Substitutions in a nanobody designed against L-serine dehydratase

The target is L-serine dehydratase from Thermotogae.

Target sequence: MLLDIIGPAIVGPSSSHTAGMARLGRAFRSLFSGVPNEVRFTLNSPLFATFRGHGTDRALIGGIMGIKEADPKLRESFRIAKEKGIYFTFEEEDMGDLHPNTVRINGSTGELFLSMTGASIGGGSIRITSINDFDTDVSGKYPSFVILNSDIPGALSQIVGEISSSDMNISNLFLSRVDPFRREALCVVELDNEPDESLLSAIKRLQVVKKVSYLERLDSSI

Starting nanobody sequence: QVQLVESGGGLVQPGGSLRLSCAASGFTFSEYSMNWVRQPPGKGLEWVSDIEAEDDETTYADSVEGRFTIIRDNDKKMVYLQMTSLKTEDTAVYYCARGPDDRKGKYGFNPDDYEGQGTQVTVSS

Folding the sequences together gives this model.
């Protein structure tokens, strides 16, 4: 059909809905530090009922591959993923009181694994509420570090110290942990400005840091 | 037990045509999407085409679009790959593969491990 050539912004479901799903996919890509070989999308029942089609399901897997919401290639995301040998599935779960547009993304490459839960909350906005069982609250509106660190005295001050030494302002900081016996915490640091790569490298070198991911601002097309 | 048996391969010159067949048994065929994948000499598996269970919607890799046609016959439990305008790059062992179980509310691309022996296609002058 002629309409298939024009791209997702014209023929798909709501463009804010598609944009949110693409942004969730790109957030997962940033947290996973690449593209998983296998990904399972678990959708809250209200979302799943209207999801299958030409727009938002393609936006999720397209975002995983780094395709931005305005890119016409987004509608080709299934074909592109299949050609790259990326396995993906969409399945339904009744998630109770969670936002109707909630998606859990489970991705893996060999033994490398990440689980991320988030929702498309309207107007292209997203909210990430869980990363590998850690509760969190990430909007994607700020450049962010997502840091898995040892939950020991002085760990947070070392992380904040590196950021302060780079003359970078922190907008928000969230710290959470699942189980004190695991001695791990998730630290999300939202920044006023884009960090340079030397700051990211300095945080990576801290012994208390097990992993750091950089999440760019997701609500900006450029 | 799930079985997929491929046939119809052979030696053919560039520009030629072949029709591959896949006979399926041991599952409710009409409920699964079906795929063709191929393995060129010395390379890993490449996805070629698939056909959905629900509406027979088809998708093709860029390299075969316009030349290959995937067809399913639910009554005979068969999947076919009609290949035309064959190129030397199409030389490979071709396998059919079953997609996700649609009865459990799943869809996507995750071909099953139940691939048969494959069928060899050789495109050579």
């Amino acid at each position: 059909m002629l309409l298939d050539i024009i791209g997702p912004a014209i023929v798909g479901p709501s463009s804010s809905h598609t944009a949110g799903m693409a942004r969730l996919g790109r957030a997962f890509r940033s947290l996973f530090s690449g593209v998983p070989n296998e990904v399972r999308f678990t959708l809250n029942s209200p979302l799943f009922a209207t999801f299958r089609g030409h727009g938002t399901d393609r936006a999720l897997i397209g975002g995983i591959m780094g395709i931005k919401e305005a890119d016409p290639k987004l509608r080709e995301s299934f074909r592109i993923a299949k050609e790259k040998g990326i396995y993906f599935t969409f399945e339904e779960e009744d998630m109770g009181d969670l936002h109707p547009n909630t998606v859990r993304i489970n991705g893996s490459t060999g033994e490398l694994f990440l689980s991320m839960t988030g929702a498309s909350i309207g107007g292209g906005s997203i909210r990430i509420t869980s990363i590998n069982d850690f509760d969190t609250d990430v909007s994607g509106k700020y450049p962010s570090f997502v840091i898995l660190n040892s939950d020991i005295p002085g760990a947070l001050s070392q992380i904040v110290g590196e950021i302060s030494s780079s003359d970078m302002n922190i907008s928000n900081l969230f710290l959470s942990r699942v189980d004190p016996f695991r001695r791990e915490a998730l630290c999300v640091v939202e920044l006023d400005n884009e960090p340079d790569e030397s700051l990211l490298s300095a945080i990576k070198r801290l012994q208390v840091v097990k992993k750091v991911s950089y999440l760019e601002r997701l609500d900006s097309s450029i | 037990q799930v079985q997929l048996v491929e046939s119809g391969g052979g030696l053919v010159q560039p520009g030629g045509s072949l029709r591959l067949s896949c006979a399926a048994s041991g599952f409710t065929f009409s409920e699964y999407s079906m795929n063709w994948v191929r393995q060129p000499p010395g390379k890993g598996l490449e996805w070629v085409s698939d056909i959905e269970a629900e509406d027979d919607e088809t998708t093709y890799a860029d390299s075969v679009e316009g030349r290959f046609t995937i067809i399913r016959d639910n009554d005979k439990k068969m999947v076919y790959l009609q290949m035309t305008s064959l190129k030397t790059e199409d030389t490979a062992v071709y396998y059919c593969a079953r997609g996700p179980d649609d009865r459990k509310g799943k869809y996507g691309f995750n071909p099953d491990d139940y691939e048969g022996q494959g069928t060899q296609v050789t495109v050579s002058s």

All structures and binding outcomes described here are computed predictions, not experimental measurements.

The first mutant changes Lys106 to Tyr in the nanobody's CDR3 loop (numbering is sequential along each chain). In the starting design, our initial reference, this lysine lies against target Glu91 and forms a salt bridge with it. The predicted consequence is greatly weakened binding. The mutant cannot be placed reliably on the target, so its contacts are unknown, but a neutral ring is presumably a poor replacement for a positive charge beside a glutamate.

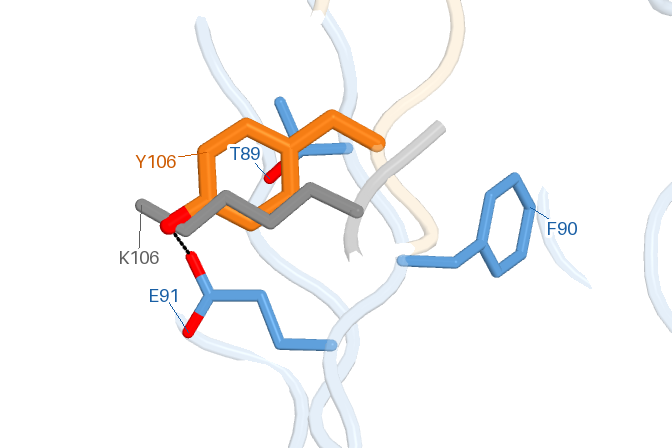
Lys106 to Tyr, with the old side chain in gray, the new one in orange, and target Thr89, Phe90 and Glu91 in blue. Throughout, dashed lines are the polar contacts of just the one model drawn; the text goes by what most predictions agree on, which may be fewer bonds.

One residue earlier, Gly105 to Ala adds a methyl group where the binder only grazes target Phe48, Phe90, Glu91 and Glu92. The substitution severely compromises predicted affinity, and no dependable complex emerges. There may be no room for a side chain here, or the loop may need a backbone conformation that only glycine adopts easily.

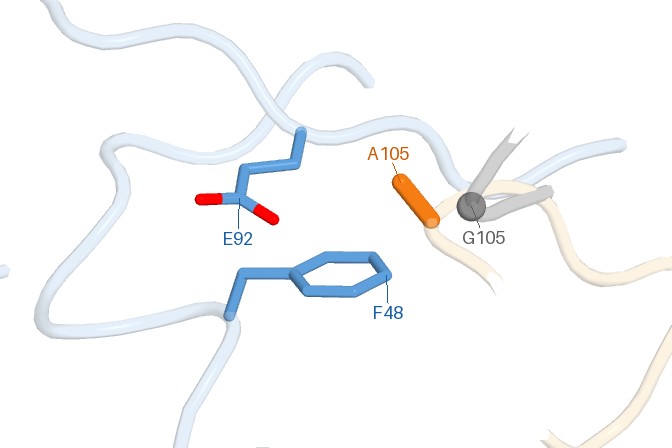
Gly105 to Ala, beside target Phe48 and Glu92.

Tyr107 to Phe removes a hydroxyl from the binder. The tyrosine nestles among target Phe48, Arg52, Asp57, Phe78 and Phe90, hydrogen bonds to Asp57, and pairs its backbone with that of Phe90. Modelled engagement of the target falls sharply, leaving no convincing bound arrangement. Since the ring is retained, the likely loss is the bond to Asp57, whose carboxylate would benefit from a donor in such aromatic surroundings.

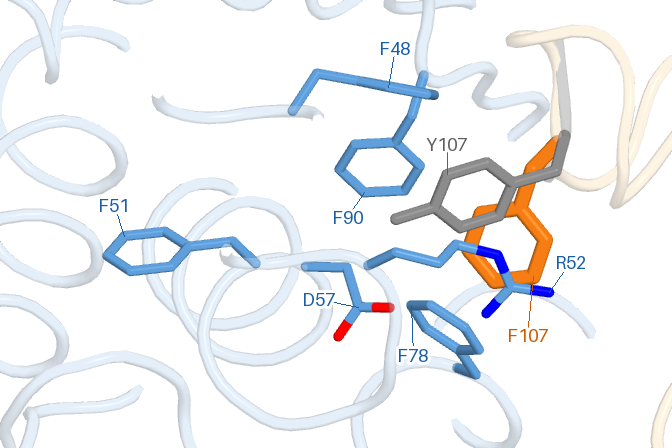
Tyr107 to Phe, among target Phe48, Phe51, Arg52, Asp57, Phe78 and Phe90.

At the base of CDR2, Asp50 to Trp replaces the binder's salt-bridge partner for Lys82, which sits on a target helix. The computed result is much weaker binding, with the nanobody's position left uncertain. The substitution removes a complementary charge and adds a large ring, and either could be responsible.

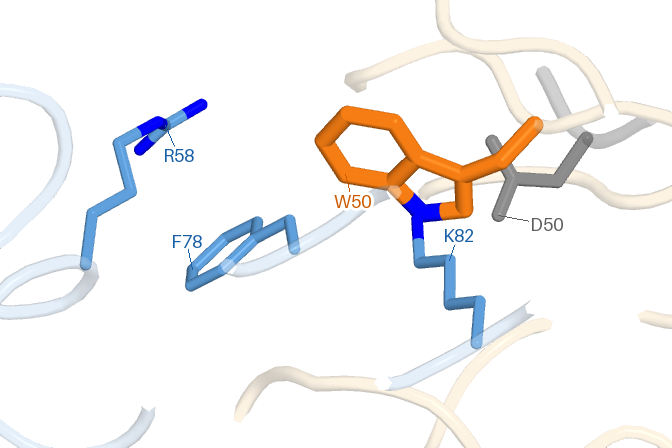
Asp50 to Trp, with target Arg58, Phe78 and Lys82.

Asp102 to Trp makes the same exchange in CDR3, where the aspartate forms a salt bridge with Arg52 in a target loop. This compromises predicted affinity, plainly though less severely than the preceding substitutions. There is no trustworthy structure to inspect. The indole may be hard to accommodate, so this mutant alone does not show that the salt bridge matters.

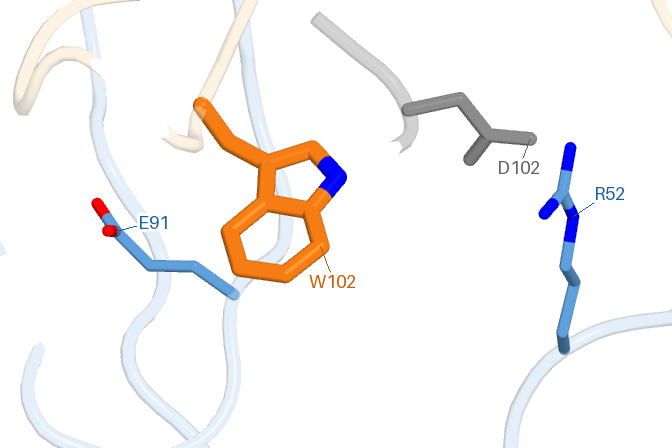
Tryptophan in place of Asp102, overlaid on the reference complex near target Arg52 and Glu91.

Tyr107 to Asp puts a short acid in place of the binder ring that meets target Asp57 and the surrounding phenylalanines. Predicted engagement wanes dramatically, and the mutant finds no well-defined seat. Aspartate probably gives up the aromatic packing while bringing a like charge toward Asp57. Like phenylalanine, it also lacks the tyrosine's hydroxyl donor.

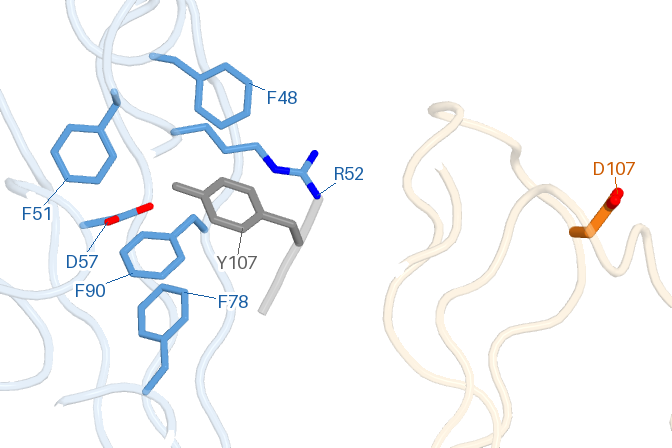
Tyr107 to Asp, overlaid on the reference complex among target Phe48, Phe51, Arg52, Asp57, Phe78 and Phe90.

Gly105 to Tyr introduces an aromatic side chain where the binder brushes target Phe48 and the strand from Phe90 to Glu92. The expected consequence is far weaker binding, and no new contacts can be assigned with confidence. With both a small and a large side chain disfavored, the position seems to need glycine's compactness or backbone freedom.

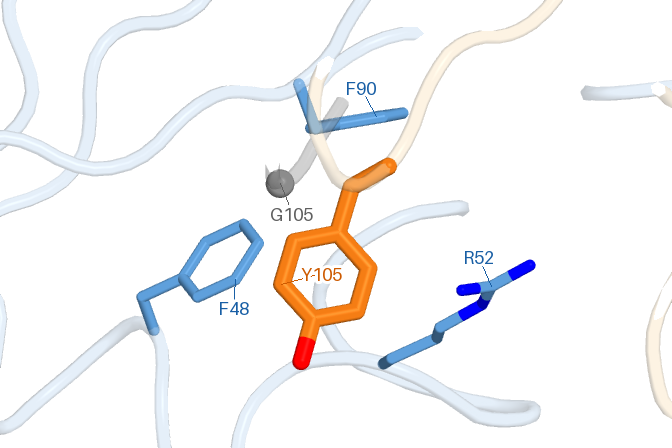
Gly105 to Tyr, superimposed on the reference complex with target Phe48, Arg52 and Phe90.

Phe109 to Leu alters a binder residue that rests against target Lys82, Tyr87 and Phe88 and makes a backbone-to-backbone hydrogen bond with Phe88. The substitution cuts predicted affinity steeply, and the binding geometry becomes unreliable. Leucine is hydrophobic too, so the size and flatness of the ring probably count, perhaps by holding the backbone against the target strand.

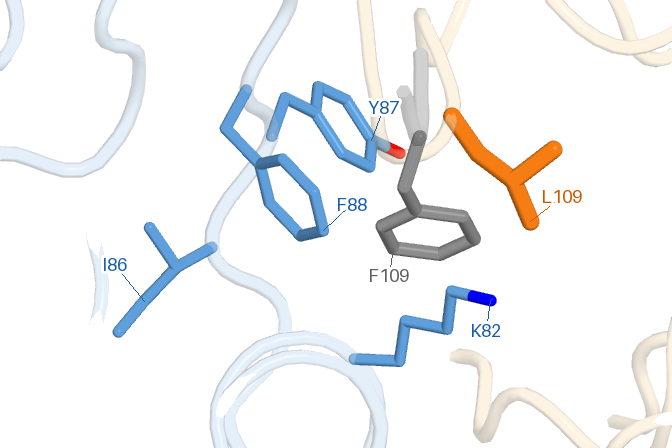
Phe109 to Leu, overlaid on the reference complex with target Lys82, Ile86, Tyr87 and Phe88.

Arg103 to Ser shortens a CDR3 residue that has no lasting contact with the target. Modelled engagement intensifies greatly, and this mutant becomes the reference. The serine makes no lasting contact either, although binder Asp50 now packs against target Lys82 in addition to forming its salt bridge. That hardly explains so large a gain. The effect may be indirect, through the loop's conformation or the removal of positive charge from a loop that approaches target Arg52.

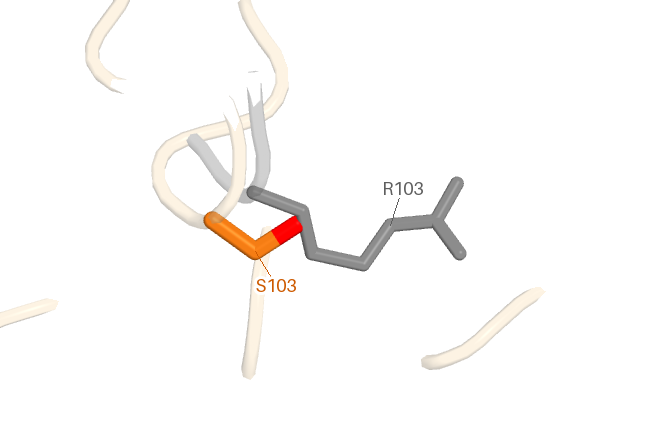
Arg103 to Ser, with no target residue near enough to be drawn.

With Ser103 carried forward, Lys106 to Tyr is tried again, the lysine still lying against target Glu91 and pairing with its charge. The predicted consequence is once more much weaker binding, without a credible bound structure. The same result in two backgrounds strengthens the inference that this strand position favors a positive partner.

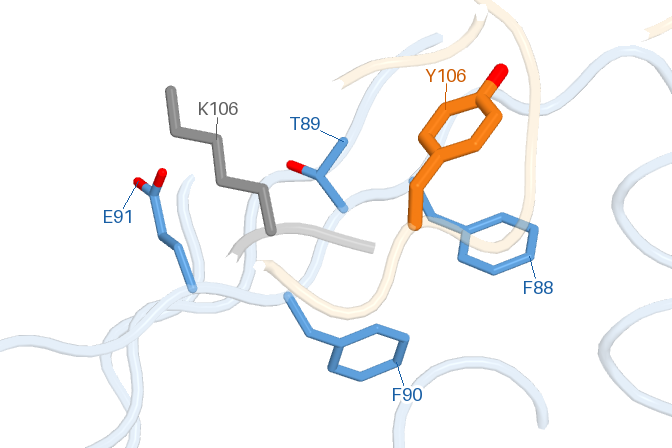
Lys106 to Tyr, overlaid on the reference complex along target Phe88, Thr89, Phe90 and Glu91.

Asp50 to Tyr replaces the binder acid that now both touches target Lys82 and forms a salt bridge with it. The substitution heavily compromises computed affinity, and the mutant's placement is uncertain. Tyrosine and tryptophan are both bulky and neutral, so the two results suggest a preference for a small acid without separating size from charge.

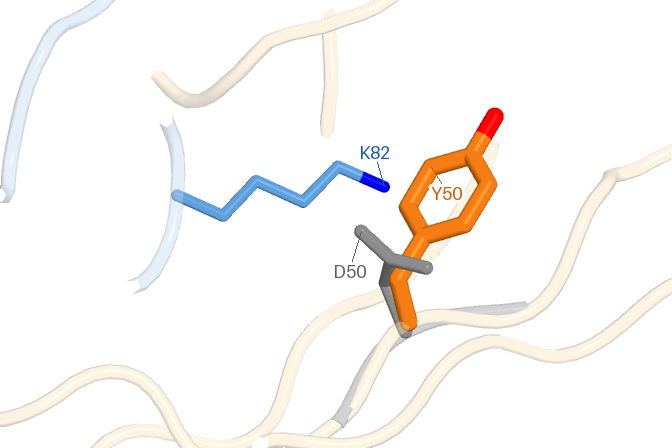
Asp50 to Tyr, superimposed on the reference complex beside target Lys82.

In CDR2, Glu54 to Ile exchanges an acid for a branched hydrophobic residue. In the current reference, the glutamate forms a salt bridge with target Arg52. Predicted engagement increases clearly, and the mutant, carrying both Ile54 and Ser103, becomes the reference. Isoleucine only skims Arg52, so new packing does not account for the gain. One possibility is that removing a charge eases repulsion within this very acidic loop, while other binder acids remain available to the arginine.

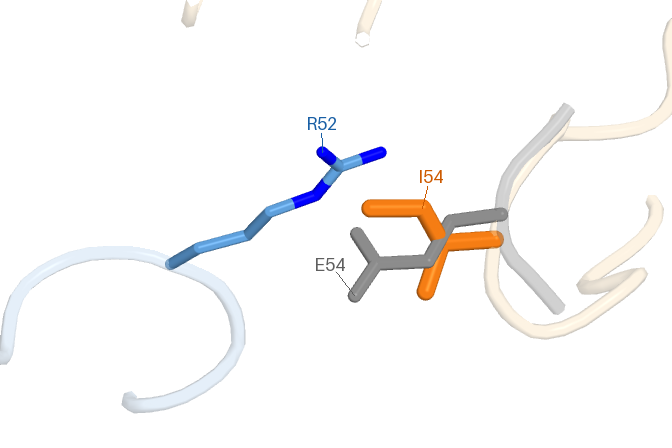
Glu54 to Ile, next to target Arg52.

Asp113 to Gly removes a side chain near the end of CDR3 that has no persistent target contact. The computed result is essentially preserved binding, and the substitution is not kept. The glycine also makes no persistent contact. Elsewhere, binder Thr59 trades its packing against target Arg79 for a hydrogen bond to Lys82, and binder Asn110 loses its packing against target Tyr87 and Thr89. These shifts may offset one another or simply matter little.

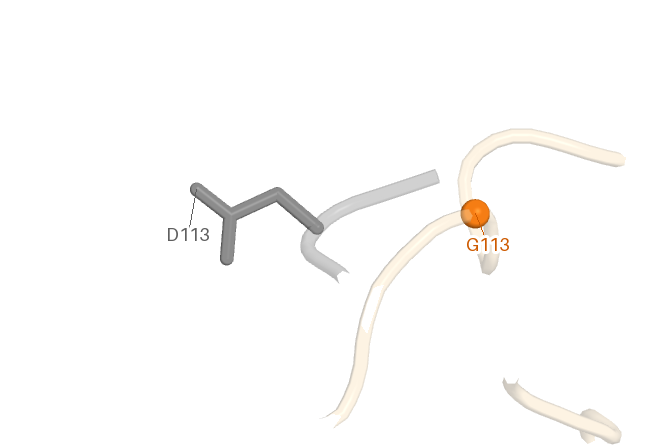
Asp113 to Gly, with the reference binder laid onto the mutant's pose and no target residue close enough to show.

Asp102 to Ser puts a small polar residue in place of the CDR3 acid paired with target Arg52. The substitution leaves predicted affinity about the same, and the reference stands. Serine has no stable target contact, and binder Tyr107 no longer packs against target Phe78. The salt bridge thus appears dispensable, at least in this background, which points to bulk as the likelier problem with tryptophan here.

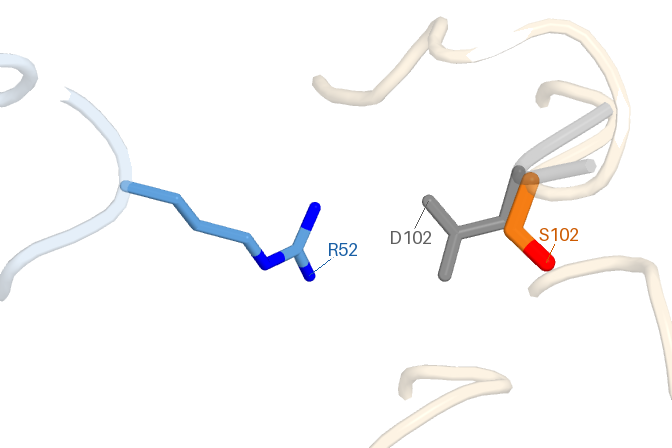
Asp102 to Ser, near target Arg52.

The best design overall carries Glu54 to Ile and Arg103 to Ser. It is predicted to bind far better than the starting nanobody, through a confidently modelled interface.

Final nanobody sequence: QVQLVESGGGLVQPGGSLRLSCAASGFTFSEYSMNWVRQPPGKGLEWVSDIEAIDDETTYADSVEGRFTIIRDNDKKMVYLQMTSLKTEDTAVYYCARGPDDSKGKYGFNPDDYEGQGTQVTVSS

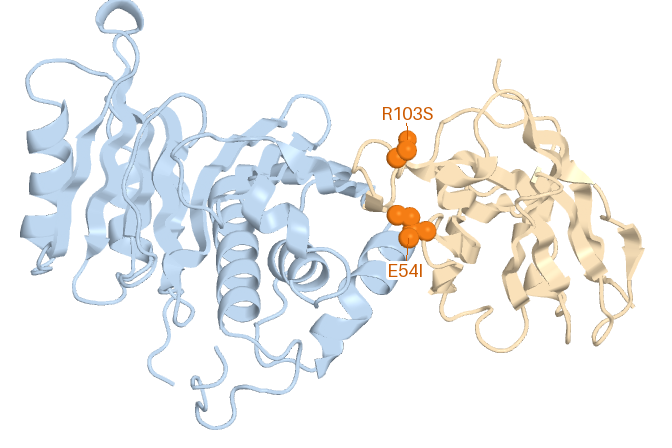
The whole final complex, with the target in pale blue, the binder in pale orange, and the substituted side chains Ile54 and Ser103 as orange spheres.

Against this target, the predictions favor a CDR3 that lies along the strand from Tyr87 to Glu92 and bonds to its backbone at Phe88 and Phe90. On the binder, that calls for glycine at 105, a lysine at 106 facing target Glu91, a tyrosine at 107 offering its ring to the phenylalanine cluster and its hydroxyl to target Asp57, and an aromatic ring at 109. A small acid at binder position 50 is favored opposite target Lys82.

Around this core, binder Trp47, Thr59 and Asp62 meet the target helix bearing Arg79 and Glu83, while binder Asn110 and Pro111 rest on target Tyr87. Binder Glu52 pairs with target Arg52, and binder Glu57 with target Arg58. None of these binder residues is substituted, so their importance is untested.

The predictions disfavor adding a side chain at 105, trimming the aromatics at 107 and 109, and placing bulky rings at 50, 102 or 106. They favor leaving the core intact and adjusting its periphery, with serine at 103 and isoleucine at 54, even where that gives up a salt bridge.